Side chains at a minibinder's interface with a bacterial HNH nuclease domain-containing protein

The starting design was an 85-residue minibinder that sat with one strand and one helix against a bacterial HNH nuclease domain-containing protein. Every structure and binding effect described here was predicted by computation, and none was measured.

Target sequence, possibly one domain of the protein: MARNPNTTSGGGKFDDATIEAVWKKGTPEPGLTNYRKDTCSASMQRQKYGETVQYGWEIDHIQPVSKGGSDSLSNLQPLQWENNRHKGDSTSGNYCKITT

Starting design: QLTLDKSGKKVEGKNSIAEIEGDTLVLTDKKTGTQFAVPNIDKYGLTQKDFDKIARIMDKLLKDEPNISPRELLKRFQEVVAAVQ

Computed backbone of the complex, before any changes:
């Protein structure tokens, strides 16, 4: 079965420290102190972590767990939830659906 | 010179919270949770009356334009701060 999105490699929840560290990898939006952009330039709001709503975002394994990716911070990125669904377990191609 | 005493300043409206954190004016939209910041506010020479006016204008704007985008709202916030005097 496919993995649930926004889960650790073991299928659990990320802890708060990891969530904050991953959030800080997003690109800050000057003047919008609780917004950052994902690698697709989609806007994310800090408080919308794990929500499938406007500005909702999740932790993505850059190298997917299904392909051996780890929970190391270097392999984690914040990703707007629709972009995350569009990416799936792909390691290539343009997965960006939301770009603003 | 009438400069704002920035210690512990906060104005809570129905739709927003305006507050000063150090030399930064921060607005929170209560509906969306969006936080907006205008840094380096000493250069504007704001009075307490100016701060109260900014808070009131922004609270009304959030009531009148509930679907305004965060970027447009930030732009309006910056303009209000720059123009309040």

The binder's fourth strand ran along a target loop, pairing backbone to backbone through hydrogen bonds from Q35 to target T33 and from A37 to target G31. Binder T32 and G33 made backbone hydrogen bonds to target Q45 and N34, respectively. Binder T34 hydrogen-bonded to target Y35 and Q45, while F36 rested on target L32.

From the binder's second helix, P70 lay against target L32, Y35 and Y55, R71 formed a salt bridge with target E29, and L74 covered target G31 and L32. Each mutant was compared with the parent sequence, meaning the best design up to that point. Mutations always refer to binder positions.

1. Q35L left predicted affinity about where it was. Like glutamine, leucine on the fourth strand lay against target N34 and kept the backbone hydrogen bonds to target T33 and N34. The glutamine amide therefore seemed to contribute little, and a hydrophobic replacement was not in itself an advantage. The parent sequence stayed the same.

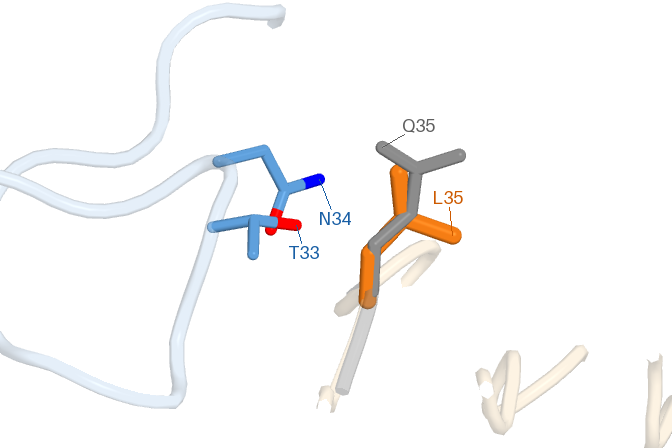
Q35L beside target T33 and N34, with the old side chain in gray, the new one in orange and target residues in blue. The close-ups each come from a single predicted structure, whose polar contacts are dashed; only those that persist from model to model count as bonds in the text.

2. R71Q was strongly disfavored by the calculation. On the second helix, arginine had paired with target E29 and hydrogen-bonded to target S43, despite the nearby positive charge of target K37. The mutant could not be placed reliably on the target. Glutamine is shorter and neutral, so loss of the salt bridge was a likely cause.

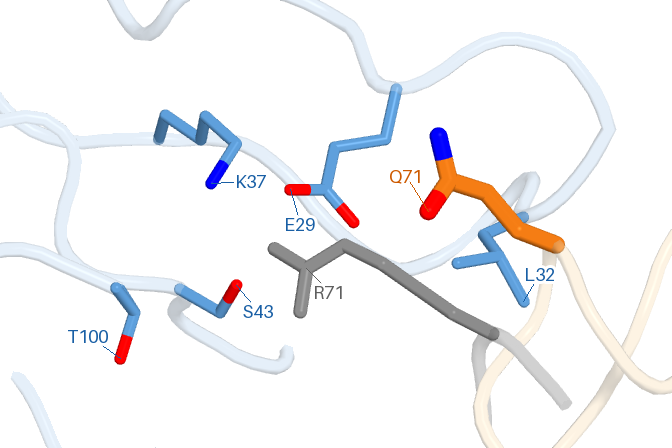
R71Q overlaid on the parent's pose, with target E29, L32, K37, S43 and T100.

3. With R71E, predicted affinity fell sharply, and no dependable model of the complex emerged. A negative charge might in principle have suited target K37, but it also replaced the attraction to target E29 with a possible repulsion. The result suggested that E29 was the more important of these two neighbors.

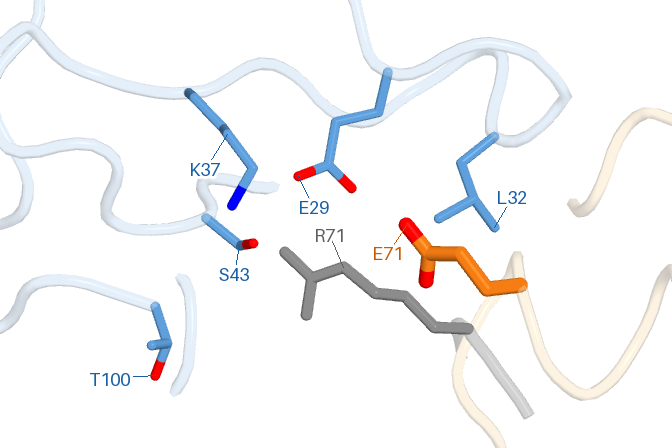
R71E overlaid on the parent's pose, with target E29, L32, K37, S43 and T100.

4. The Q35V mutant was predicted to bind more tightly. Valine preserved the contacts with target T33 and N34 and added a further backbone hydrogen bond to target T33. Unlike glutamine or leucine, valine branches at its beta carbon and prefers an extended backbone, which may have held the strand in a better shape for pairing. Q35V entered the parent sequence.

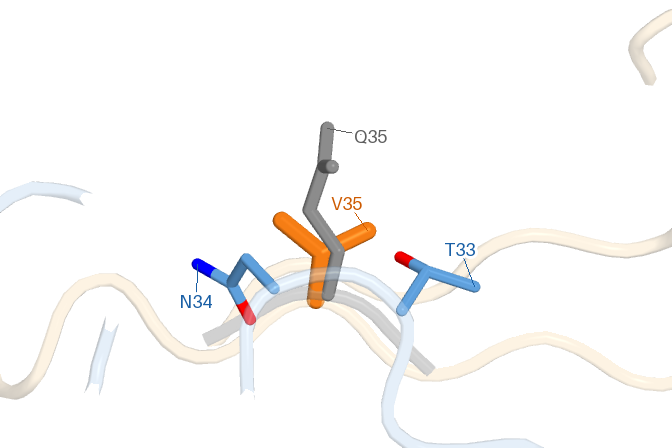
Q35V beside target T33 and N34.

5. L74R was computed to be unfavorable. Arginine still reached from the helix to target G31 and L32, as leucine had, and it gained a hydrogen bond to the backbone of target P30. That bond apparently did not repay the cost of putting a charged group against a largely nonpolar patch, and leucine was retained.

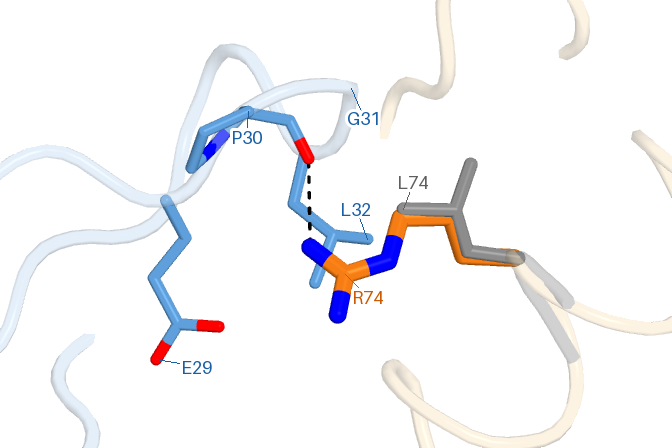
L74R with target E29, P30, G31 and L32.

6. The modelled interface deteriorated severely with L74D, leaving the binder's placement uncertain. Aspartate is short and charged, without the hydrocarbon stem that arginine could offer. It probably could not replace leucine over target G31 and L32, and burying its carboxylate would be costly.

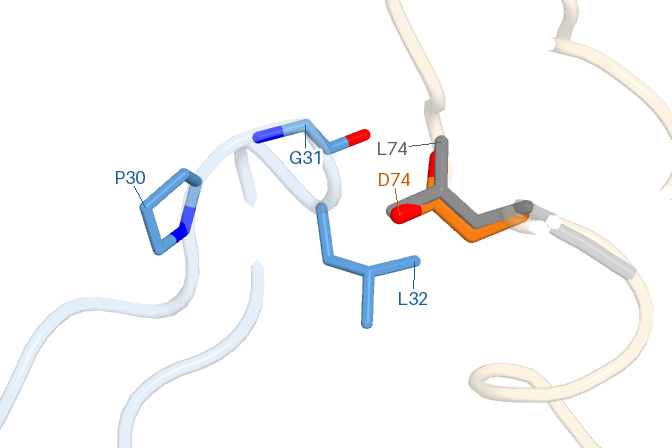
L74D overlaid on the parent's pose, with target P30, G31 and L32.

7. The L74V mutant was predicted to bind far more weakly, and it yielded no trustworthy bound structure. Hydrophobic character alone was thus insufficient here. Valine is shorter than leucine and less suited to a helix, so it may have fallen short of target G31 and L32 or unsettled the helix itself.

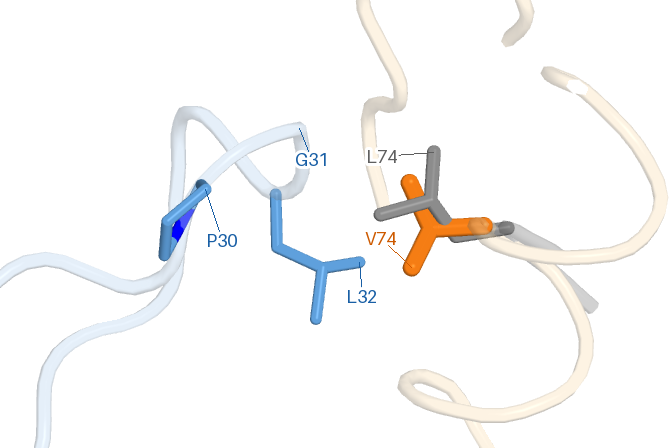
L74V with target P30, G31 and L32.

8. G33T and F36V together raised predicted affinity greatly. Binder T33 kept glycine's backbone hydrogen bond to target N34 and gained a hydrogen bond to target Q45. Where phenylalanine had rested on target L32, V36 only grazed target G31 and L32, and binder P70 also lost its packing against L32. The new polar contact, or the strand preference of both new residues, may have outweighed the lost packing, but neither mutation could be credited alone. Both joined V35 in the parent sequence.

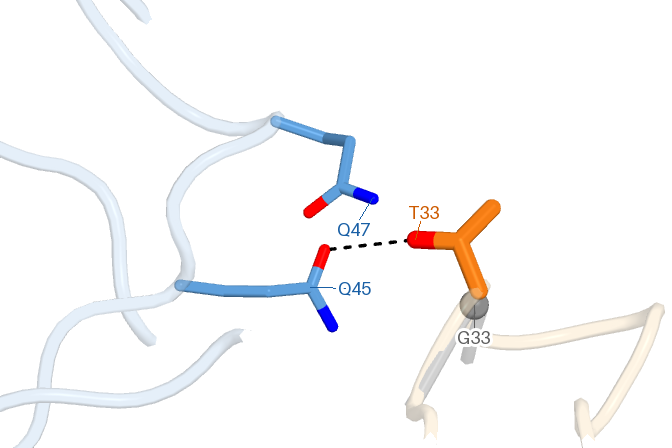
G33T with target Q45 and Q47.

9. V35Y was computed to be highly unfavorable. Valine had lain against target N34 amid the backbone pairing, whereas the tyrosine mutant had no well-defined position on the target. Since glutamine and leucine had both fitted here in an earlier background, the bulky, rigid ring may have been too much for this site.

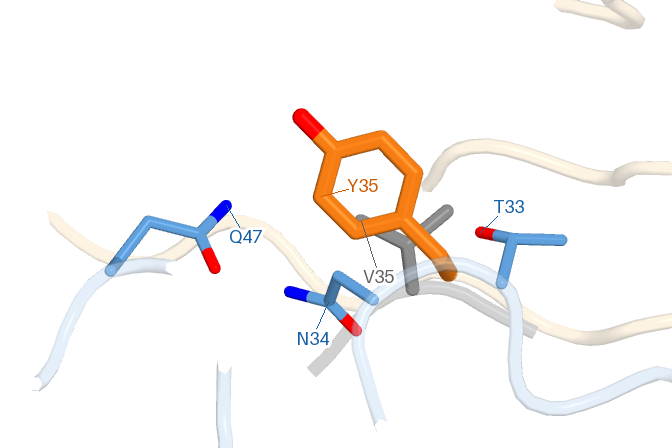
V35Y overlaid on the parent's pose, with target T33, N34 and Q47.

10. R71E, made this time in the parent carrying T33, V35 and V36, was heavily disfavored by the calculation. The binder adopted a different pose, in which glutamate had no consistent target partner and the salt bridge to target E29 was gone. The revised strand evidently could not compensate for charge reversal on the helix.

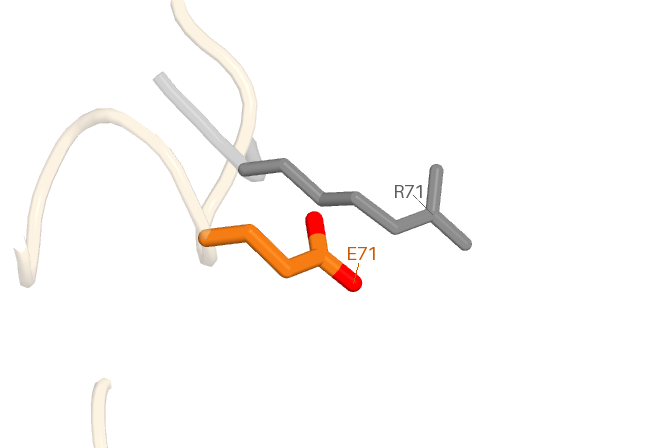
R71E, with the parent binder superimposed on the mutant's pose.

11. Combining A37L with R71Q made predicted affinity fall steeply. In the parent, A37 paired with the backbone of target G31 and R71 with the charge of target E29; the mutant gave no reliable pose in which to check either contact. R71Q had been very damaging by itself earlier, so leucine's share remained unclear.

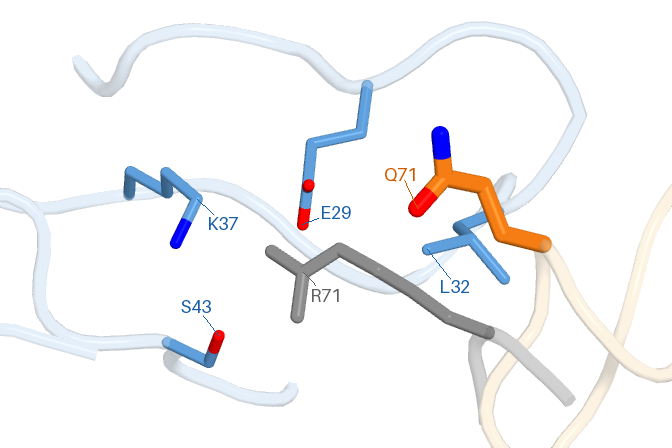
R71Q overlaid on the parent's pose, with target E29, L32, K37 and S43.

12. The double mutant A37S and L74K was predicted to bind much more weakly. The binder lay differently, and neither new residue stayed in touch with the target. Both old residues had met target G31, alanine by backbone pairing and leucine by packing. A charge at position 74 was a plausible culprit, given the arginine and aspartate results, although serine's effect was not isolated.

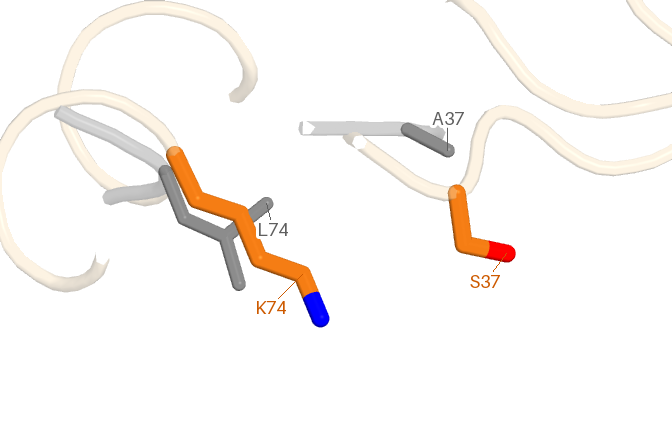
L74K and A37S, with the parent binder superimposed on the mutant's pose.

13. With V35Q and V36F, the modelled interface deteriorated greatly, and no convincing complex was obtained. These mutations restored the starting residues opposite target G31 through N34, leaving G33T as the only difference from the starting design. Threonine alone therefore did not reproduce the gain of mutant 8, and any benefit from it appeared to depend on its strand neighbors.

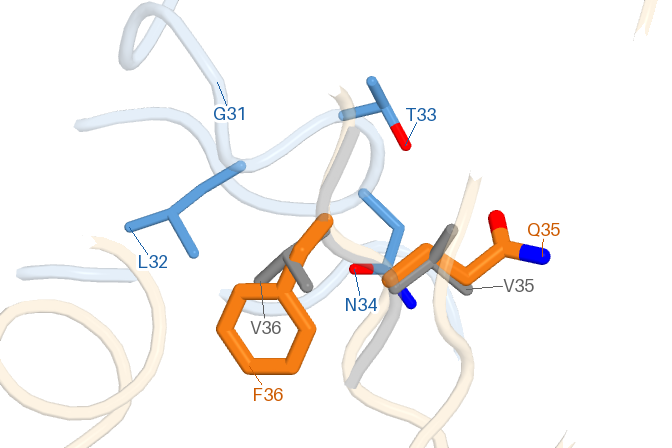
V35Q and V36F with target G31, L32, T33 and N34.

14. R71K caused a large fall in predicted affinity. Although lysine kept the positive charge that had paired with target E29, the binder could no longer be positioned with confidence. Charge alone seemed inadequate: arginine reaches farther, and its flat guanidinium group can donate hydrogen bonds in a geometry that lysine cannot match.

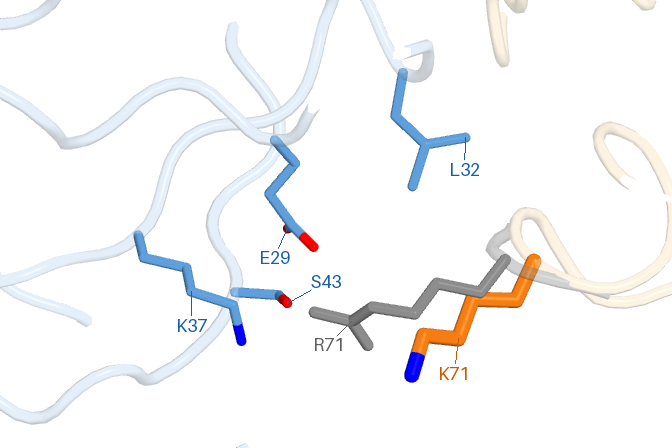
R71K with target E29, L32, K37 and S43.

15. V36M was favored by the calculation. Methionine, like valine, made only glancing contact with target G31 and L32, so its own contacts did not explain the gain. Binder P70, however, regained its packing against target L32. The longer, flexible side chain may have adjusted how the strand and helix sat together. M36 was carried into the parent sequence.

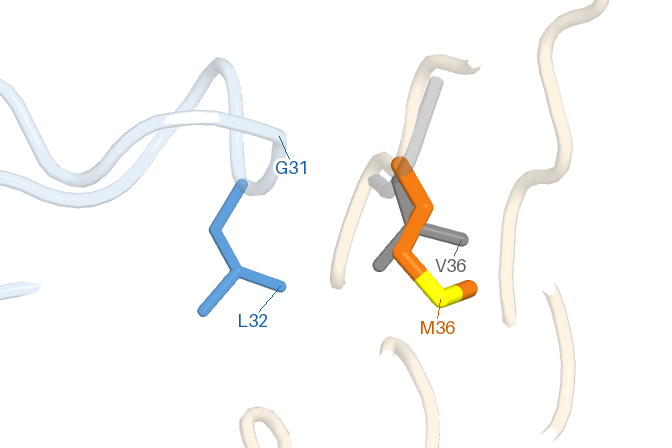
V36M beside target G31 and L32.

16. The A37K mutant was predicted to bind far more weakly. Lysine preserved the backbone pairing with target G31 and added packing against target T33, so the contacts offered no clear explanation. Confining a long, charged side chain beside the paired backbones may have cost more than the extra contact returned.

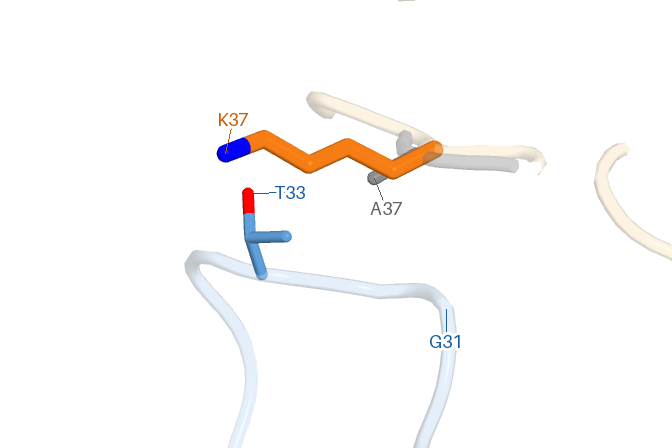
A37K beside target G31 and T33.

17. A37L paired with R71K was computed to be very unfavorable. Leucine kept the backbone bond to target G31 and leaned on target T33, while binder V35 lost a backbone hydrogen bond to that same threonine. Lysine made no salt bridge with target E29 and merely brushed target L32. Either loss could have mattered, and R71K alone had already been strongly disfavored.

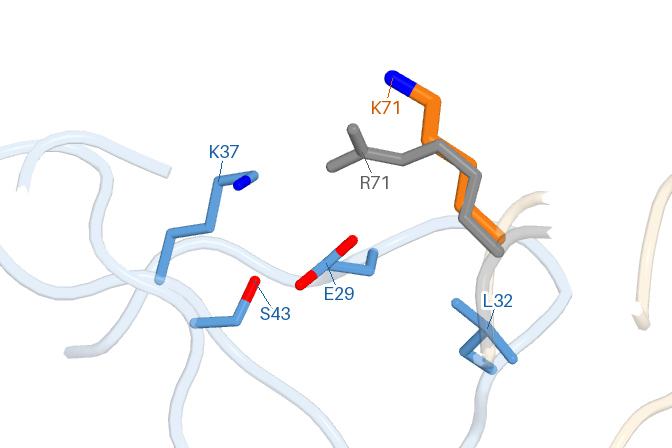
R71K with target E29, L32, K37 and S43.

18. V80A was essentially neutral in the calculation. The position lay farther along the second helix, where neither valine nor alanine made lasting contact with the target, which probably explained the indifference to size. The parent sequence kept valine.

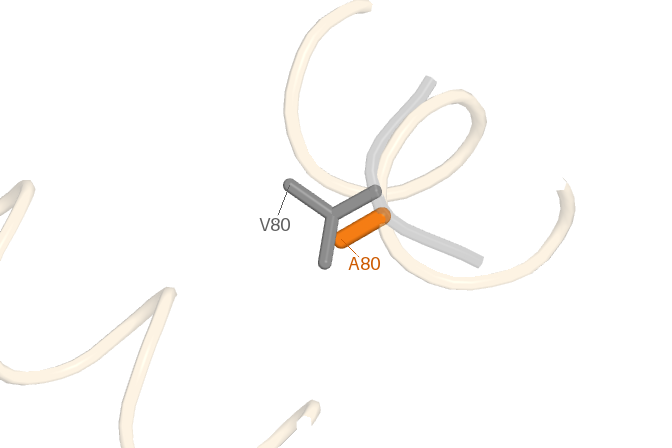
V80A, with no target residue near enough to be drawn.

The best design overall was mutant 15, which differed from the start by G33T, Q35V and F36M. It was predicted to bind far more tightly than the starting design, and its interface was modelled with confidence.

Final design: QLTLDKSGKKVEGKNSIAEIEGDTLVLTDKKTTTVMAVPNIDKYGLTQKDFDKIARIMDKLLKDEPNISPRELLKRFQEVVAAVQ

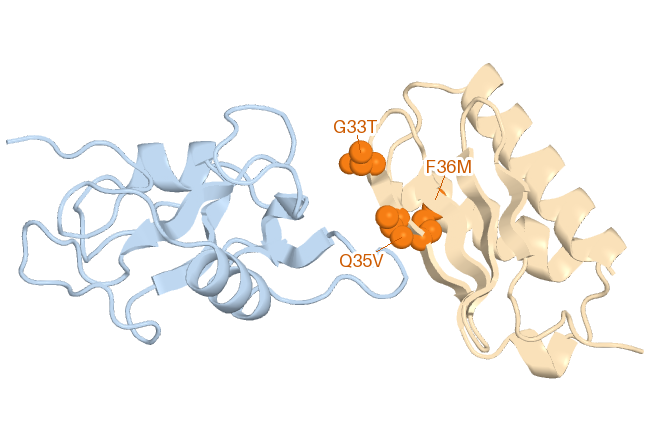
The final complex, with the target in pale blue, the binder in pale orange and the side chains that differ from the start as orange spheres.

Taken together, the predictions favored a binder that paired a strand with the target loop from G31 to N34. Along that strand, they preferred threonine at 33, bonding to target Q45, in combination with beta-branched valine at 35 against target N34 and flexible, nonpolar methionine at 36. Small alanine at 37, paired with target G31, was never bettered. Binder T32, T34 and P70 completed the interface around target Q45, Y35, L32 and Y55, but were not varied.

On the helix, the predictions favored arginine at 71 for target E29 and leucine at 74 for target G31 and L32. They argued against neutralizing or reversing the charge at 71, placing a charge at 74, or putting tyrosine at 35 or lysine at 37. They also warned against seemingly conservative exchanges such as R71K and L74V, suggesting that this surface called for a particular reach and shape as well as matching charge or hydrophobicity.